# Designing a minibinder for a GUN4 domain-containing protein

The target is a GUN4 domain-containing protein from the cyanobacterium Aetokthonos hydrillicola.

Target sequence: MQFATSRYSKLADYLWSGEWKKADDETANLMIQVAGEGSNGYLDQQAIEKFPCSDLRIIDFLWVYASKGYFGFSVQKNIYQSLGGTSKYDEKVWKDFVNRVGWTNKKIYTGSGRTEFTLDSKAEACFPHRIHQYEQQKKLCDFPSLASRLVNCNM

The starting design is a 66-residue minibinder that meets it with two helices.

Starting sequence: MSEEKKELLKLIDKGFEKAKEFFKKYPDINSPEYKEAERKHDEAGERMIKLLKKMDKKIEEEEKKQ

The two are predicted to dock like this:
Amino acid sequence: MQFATSRYSKLADYLWSGEWKKADDETANLMIQVAGEGSNGYLDQQAIEKFPCSDLRIIDFLWVYASKGYFGFSVQKNIYQSLGGTSKYDEKVWKDFVNRVGWTNKKIYTGSGRTEFTLDSKAEACFPHRIHQYEQQKKLCDFPSLASRLVNCNM
Amino acid sequence: MSEEKKELLKLIDKGFEKAKEFFKKYPDINSPEYKEAERKHDEAGERMIKLLKKMDKKIEEEEKKQ
Repeated sequence: MQFATSRYSKLADYLWSGEWKKADDETANLMIQVAGEGSNGYLDQQAIEKFPCSDLRIIDFLWVYASKGYFGFSVQKNIYQSLGGTSKYDEKVWKDFVNRVGWTNKKIYTGSGRTEFTLDSKAEACFPHRIHQYEQQKKLCDFPSLASRLVNCNM
Repeated sequence: MSEEKKELLKLIDKGFEKAKEFFKKYPDINSPEYKEAERKHDEAGERMIKLLKKMDKKIEEEEKKQ
């Protein structure tokens, strides 16, 4: 799918101002928008496998740059791989991963600045997160599948 | 792909690993070295935001034509 209509300046504004929760919500909105009219509001396996590498690179870079390496899909993918993560779900690996990045706490977002996420180790590498949550009983984007896509995009 | 998007991707390819290593290179957020590096980092980031806003404006203008 061609990225002719996606706009990144709103995400960048949120990230540069330290509005991490708003940036997280906008990231999910952008990824669903890039997947297009056929997505039904979430990314299925095919949408993830075909997700444009250029859009992933831009989104990830904005997160990595604004957080100086603390947040980003590629940071999360490296952690996931270091725990033994692959494209195949493994319950032990998954539990270790979500604990490591702080996804076991529904109220992990405080969103007020860099100093807060450096003081809360459970928040380290916790963003982006919204795109991997459930909406109306549908997982918006399977993280093991996205991690595999990142590898295929040389990220 | 727009010319601005191609330029952005080239900048990303050049700067990505440096951005990832920032806290490793400057681990003390209270040090003068960190504060100076952060200032330069933020200035480069502002230039990047201007590029992104130019990209968005071109997309908006193209949508109005069609």

The site is mostly helical, with target Ile58, Phe61, Val64 and Tyr65 forming a hydrophobic strip bordered by charged residues. All structures and changes in binding here come from computation, not measurement. Each candidate mutates the incumbent, the best binder so far, and is compared with it.

## 1. F23H/E63M

How does F23H/E63M affect the thermodynamic favourability of binding?

Result: It is predicted to go up, making this the incumbent. Binder Phe23 rested against target Lys68; His23 hydrogen-bonds to that residue's backbone and to target Glu124, and touches target Gly69 and Tyr70. Binder Met63 gives up a salt bridge to target Arg7. Histidine's polar ring plausibly suits this loop, though the mutations came together.

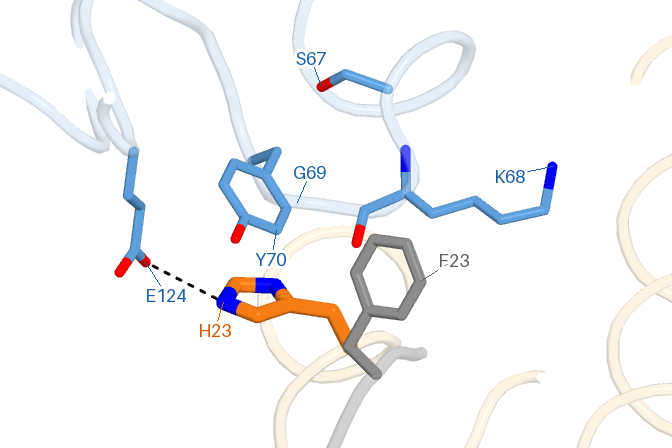
F23H near target Lys68, Tyr70 and Glu124, with the old side chain gray, the new orange and target residues blue. Throughout, dashed lines are the polar contacts of just the one model drawn; some don't hold up in repeat predictions, and the text doesn't count them.

## 2. K5L/E60P

Tighter or looser binding after K5L/E60P?

Result: Looser, as modelled. Binder Leu5 cannot reproduce lysine's hydrogen bond to target Ser54 or salt bridge to target Asp55. Binder Pro60 loses contact with target Arg7 and may also disturb its own helix.

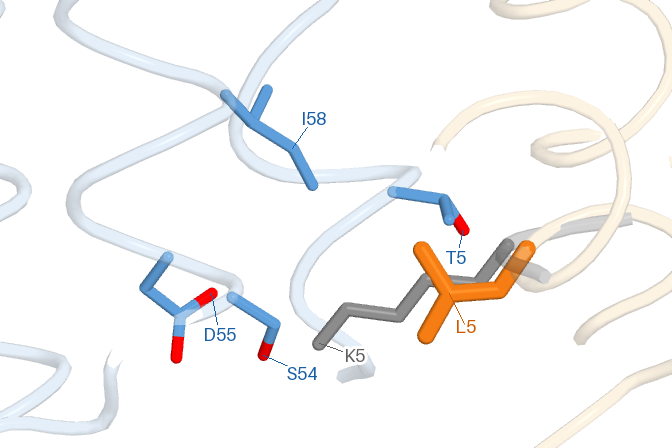
K5L near target Ser54, Asp55 and Ile58.

## 3. L9M/A19S

May I ask whether L9M/A19S reduces the binder's hold?

Result: Yes, the predicted hold is reduced. Both positions keep their partners, so their contacts offer no explanation. Elsewhere, binder His41 loses a hydrogen bond to target Tyr65, and binder Met55 leaves target Tyr8.

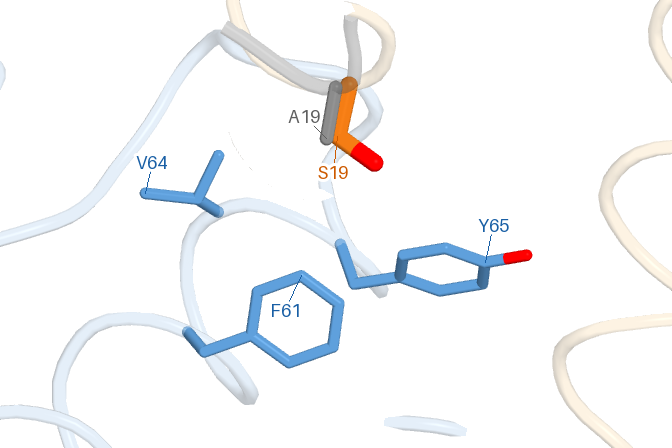
A19S near target Phe61, Val64 and Tyr65.

## 4. A19L/D42E/K53S

Plainly, does A19L/D42E/K53S help or harm binding?

Result: It harms predicted binding greatly. Binder residue 19 trades target Tyr65 and a backbone bond to target Gly69 for contact with target Val64, perhaps because leucine is too bulky here. Binder positions 42 and 53 lose their salt bridges to target Lys68 and Asp13, respectively.

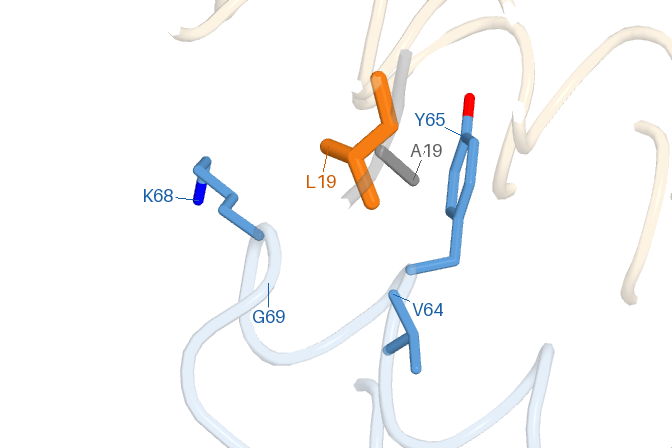
A19L near target Val64, Tyr65 and Gly69.

## 5. K5E/F22L/D56E

Might you tell me whether K5E/F22L/D56E makes a weaker binder?

Result: Yes, a far weaker one is predicted. Binder Glu5 keeps none of lysine's contacts and may be repelled by target Asp55; nearby binder Leu8 and Leu9 lose packing too. Binder Leu22 still touches target Lys68, while binder Glu56 loses the bond to target Ser9's backbone.

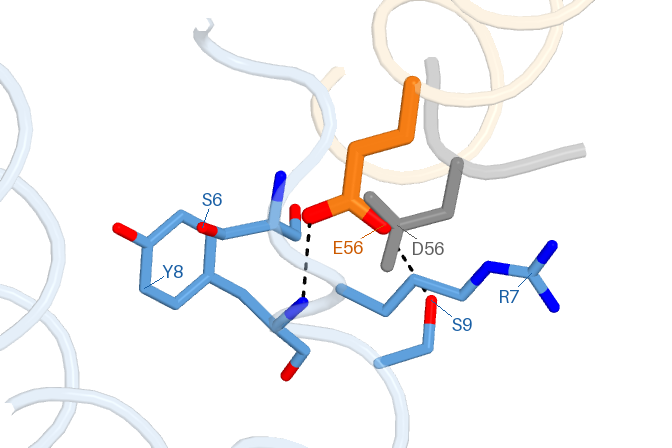
D56E near target Arg7, Tyr8 and Ser9.

## 6. H41T/D56E

What happens to the favourability of binding with H41T/D56E?

Result: It falls sharply in the prediction. No reliable binding arrangement emerges, so the new contacts are unknown. Binder His41 had engaged target Tyr65 and Lys68, and binder Asp56 target Arg7, Tyr8 and Ser9, so two anchors may be disturbed at once.

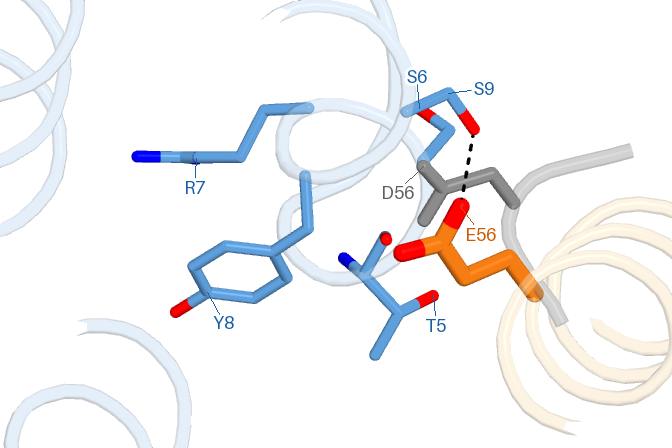
D56E with target Thr5 through Ser9.

## 7. F16R/K20E/D56F

Is binding tighter or looser after F16R/K20E/D56F?

Result: Neither, really, as computed, so the incumbent stays. Binder Arg16 gains a salt bridge to target Asp60 but leaves target Phe61, and binder Glu20 only grazes target Val64. Binder Phe56 replaces aspartate's hydrogen bonds with a backbone bond to target Thr5 and packing against target Thr5 and Tyr8. Gains and losses may cancel.

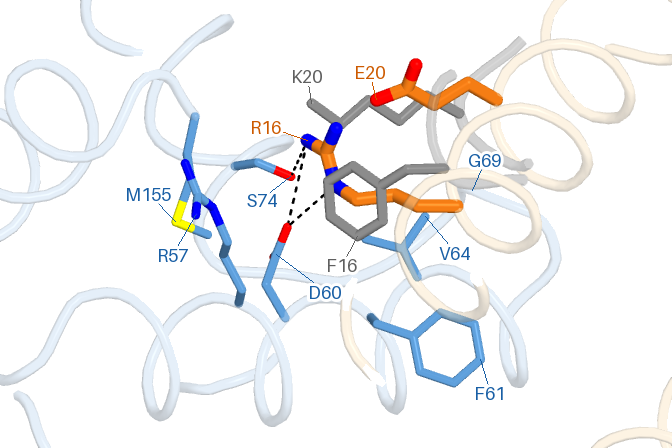
F16R/K20E near target Asp60, Phe61 and Val64.

## 8. D42G/L51G/D56F

If you don't mind my asking, does D42G/L51G/D56F reduce the hold?

Result: Yes, the modelled hold lessens. Binder Gly42 forfeits the salt bridge to target Lys68, and binder Phe56 offers packing where aspartate hydrogen-bonded to target Tyr8 and Ser9. Binder position 51 has no lasting contact either way, but two new glycines could destabilize the helix.

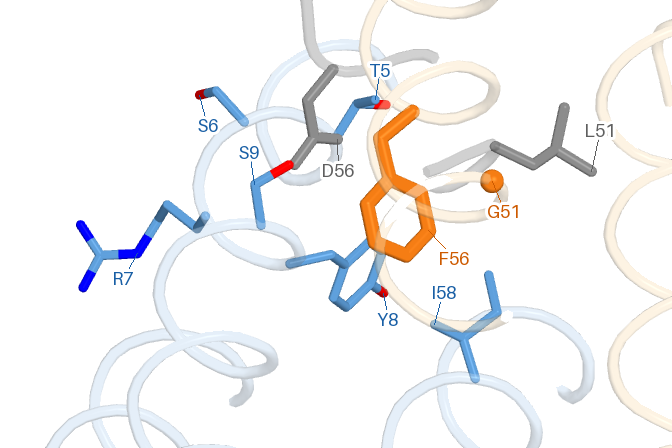
D56F/L51G with target Thr5, Tyr8, Ser9 and Ile58.

## 9. H23T

Put simply, does H23T help or harm?

Result: It severely harms computed binding. Binder Thr23 still reaches target Tyr70 and the backbone of target Lys68, but loses target Glu124, Gly69 and one backbone bond. The salt bridge from binder Asp42 also goes. This lone mutation suggests that histidine's reach across the loop matters.

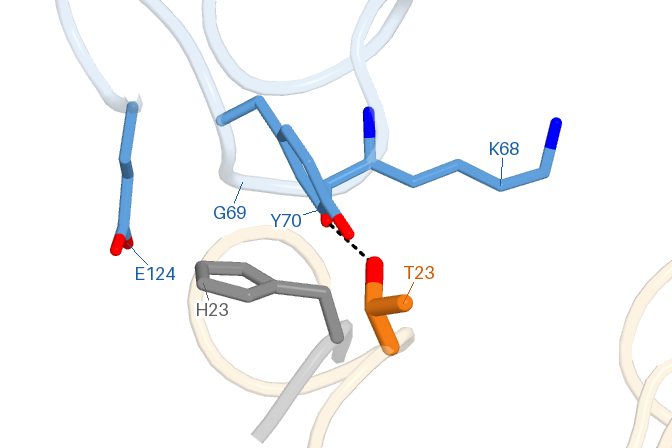
H23T near target Lys68, Gly69, Tyr70 and Glu124.

## 10. K20L

I was wondering, does K20L weaken the binder?

Result: No, it is predicted to be stronger, and becomes the incumbent. Binder Leu20 lies against target Val64, as lysine did, and binder Phe16 now reaches target Ser74. A nonpolar side chain probably makes a better neighbour for that valine.

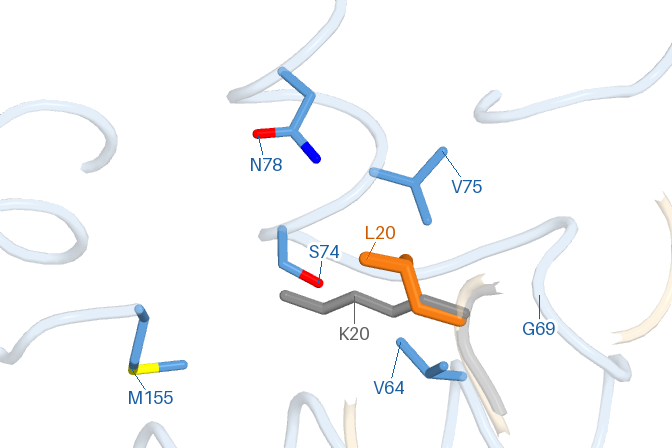
K20L near target Val64, Ser74 and Val75.

## 11. I12L/F22Y/E60K

How does the favourability of binding respond to I12L/F22Y/E60K?

Result: It is predicted to drop steeply. Binder Leu12 retains target Ile58 and Phe61, and binder Tyr22 retains target Lys68. Binder Lys60 leaves target Arg7, possibly through charge repulsion, and binder Leu52 loses some packing. These shifts do not clearly explain so large a drop.

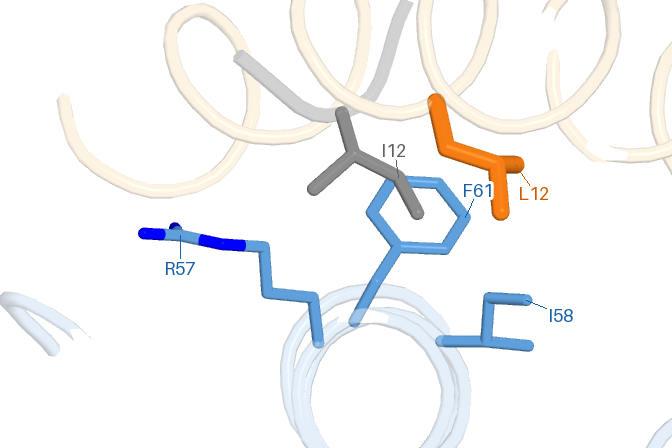
I12L near target Arg57, Ile58 and Phe61.

## 12. F22Y/Y34W/E60I

Tighter or looser with F22Y/Y34W/E60I?

Result: Looser, by prediction. Binder Tyr22 and Ile60 keep their partners, and binder Trp34 meets target Lys68 more fully than tyrosine did. However, binder Ile59 slips off target Thr5 and Arg7, which may outweigh that gain.

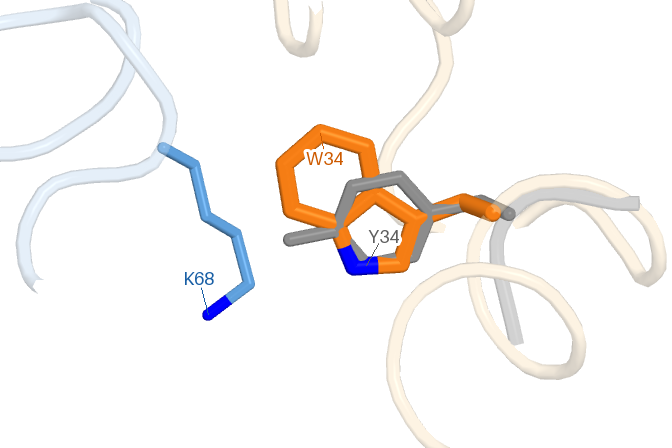
Y34W near target Lys68.

## 13. F16L/L20V

May I ask if F16L/L20V loosens the hold?

Result: Yes, the expected hold is much reduced. Binder Leu16 keeps target Phe61 and gains target Val64, but loses target Asp60 and Ser74. Binder Val20 still touches that valine. Shrinking two side chains one helical turn apart may leave this patch underfilled.

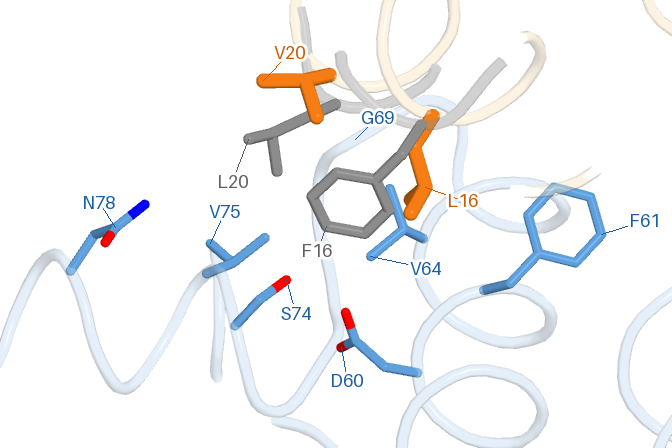
F16L/L20V near target Asp60, Phe61, Val64 and Ser74.

## 14. K14E/F16Q/L20I

In plain terms, does K14E/F16Q/L20I help or harm?

Result: It helps predicted binding, and this candidate becomes the incumbent. Where phenylalanine only packed, binder Gln16 hydrogen-bonds to target Asp60's side chain and backbone, while touching target Phe61 and Val64. Binder Ile20 stays on that valine, and binder position 14 remains outside the interface. Glutamine seems suited to this boundary between polar and nonpolar surface, but its contribution is not isolated.

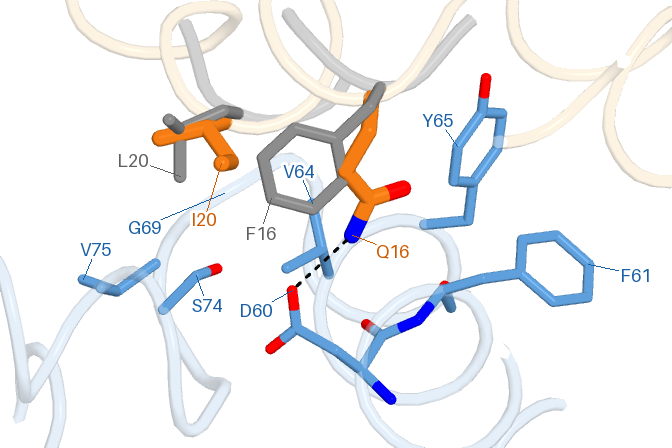
F16Q/L20I near target Asp60, Phe61 and Val64.

## 15. I20K

Could you tell me whether I20K makes a weaker binder?

Result: Yes, weaker in the model. Binder Lys20 keeps target Val64 and even adds a hydrogen bond to target Ser74. Together with candidate 10, this suggests that partly burying lysine's charge costs more than the bond repays.

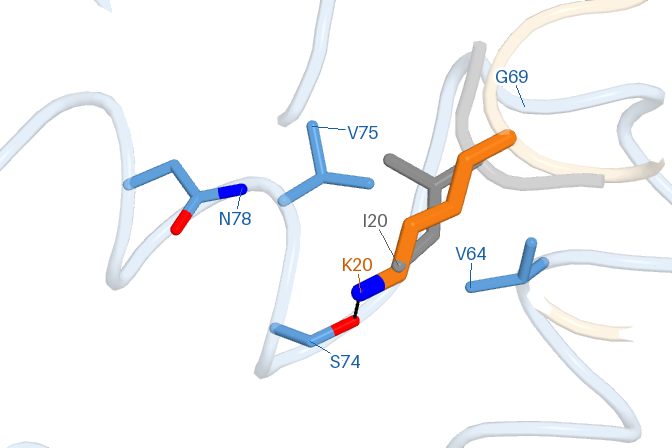
I20K near target Val64, Ser74 and Val75.

## 16. D56Y

How is the favourability of binding affected by D56Y?

Result: It goes far down, as computed. Binder Tyr56 leans on target Tyr8 and Ile58 but loses aspartate's hydrogen bonds to target Tyr8 and Ser9. Aspartate probably caps the start of that target helix. Phenylalanine was tolerated in candidate 7, however, so the cost may depend on the replacement and accompanying mutations.

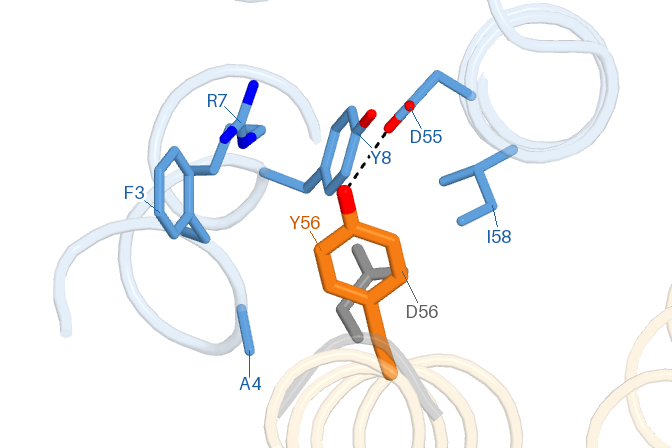
D56Y near target Arg7, Tyr8 and Ile58, with the old binder overlaid on the new pose.

## 17. F22D/M48S/I59A

Does F22D/M48S/I59A leave binding tighter or looser?

Result: Much looser, by prediction. Binder Asp22 loses target Lys68, and binder Ala59 loses target Thr5 and Arg7. Binder Ser48 keeps target Phe61 but not target Tyr65. Removing three hydrophobic side chains likely strips away too much packing.

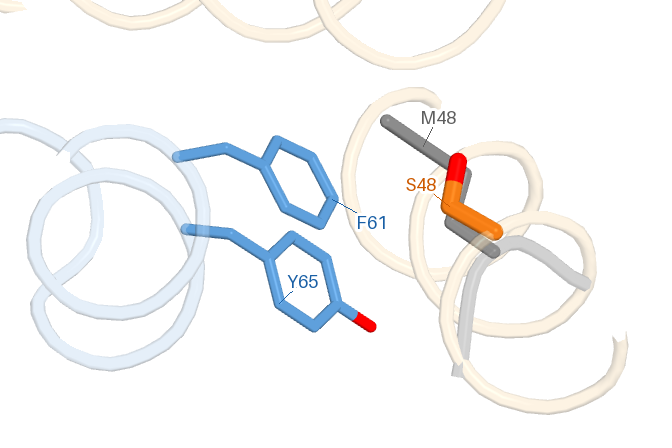
M48S near target Phe61 and Tyr65.

## Which design comes out best?

Candidate 14 does, with far better predicted binding than the start. It carries K14E/F16Q/K20I/F23H/E63M.

Final sequence: MSEEKKELLKLIDEGQEKAIEFHKKYPDINSPEYKEAERKHDEAGERMIKLLKKMDKKIEEEMKKQ

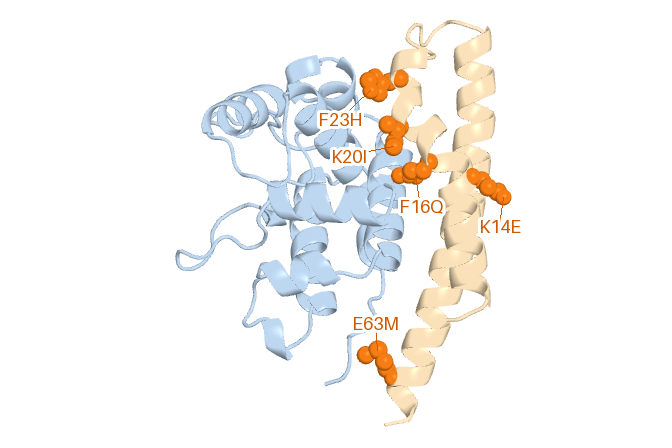
The final complex, with the target pale blue, the binder pale orange and side chains that differ from the start as orange spheres.

## What does this target want from a binder?

Single mutations give the clearest evidence. The predictions favour histidine at binder position 23, spanning target Lys68 to Tyr70 and reaching target Glu124. They also favour leucine or isoleucine at binder position 20, against target Val64, and aspartate at binder position 56, bonding to target Tyr8 and Ser9.

Combined mutations suggest, less firmly, binder Gln16 beside target Asp60, a small binder Ala19, and binder His41 against target Tyr65. The best model covers the hydrophobic strip with binder Leu9, Ile12 and Met48, flanked by packing from binder Phe22 and Ile59. Binder Asp42 and Lys53 pair with target Lys68 and Asp13.

The predictions disfavour binder Lys20, Thr23 and Tyr56, along with combinations that put glycine or proline into the helix or shrink several packing side chains at once.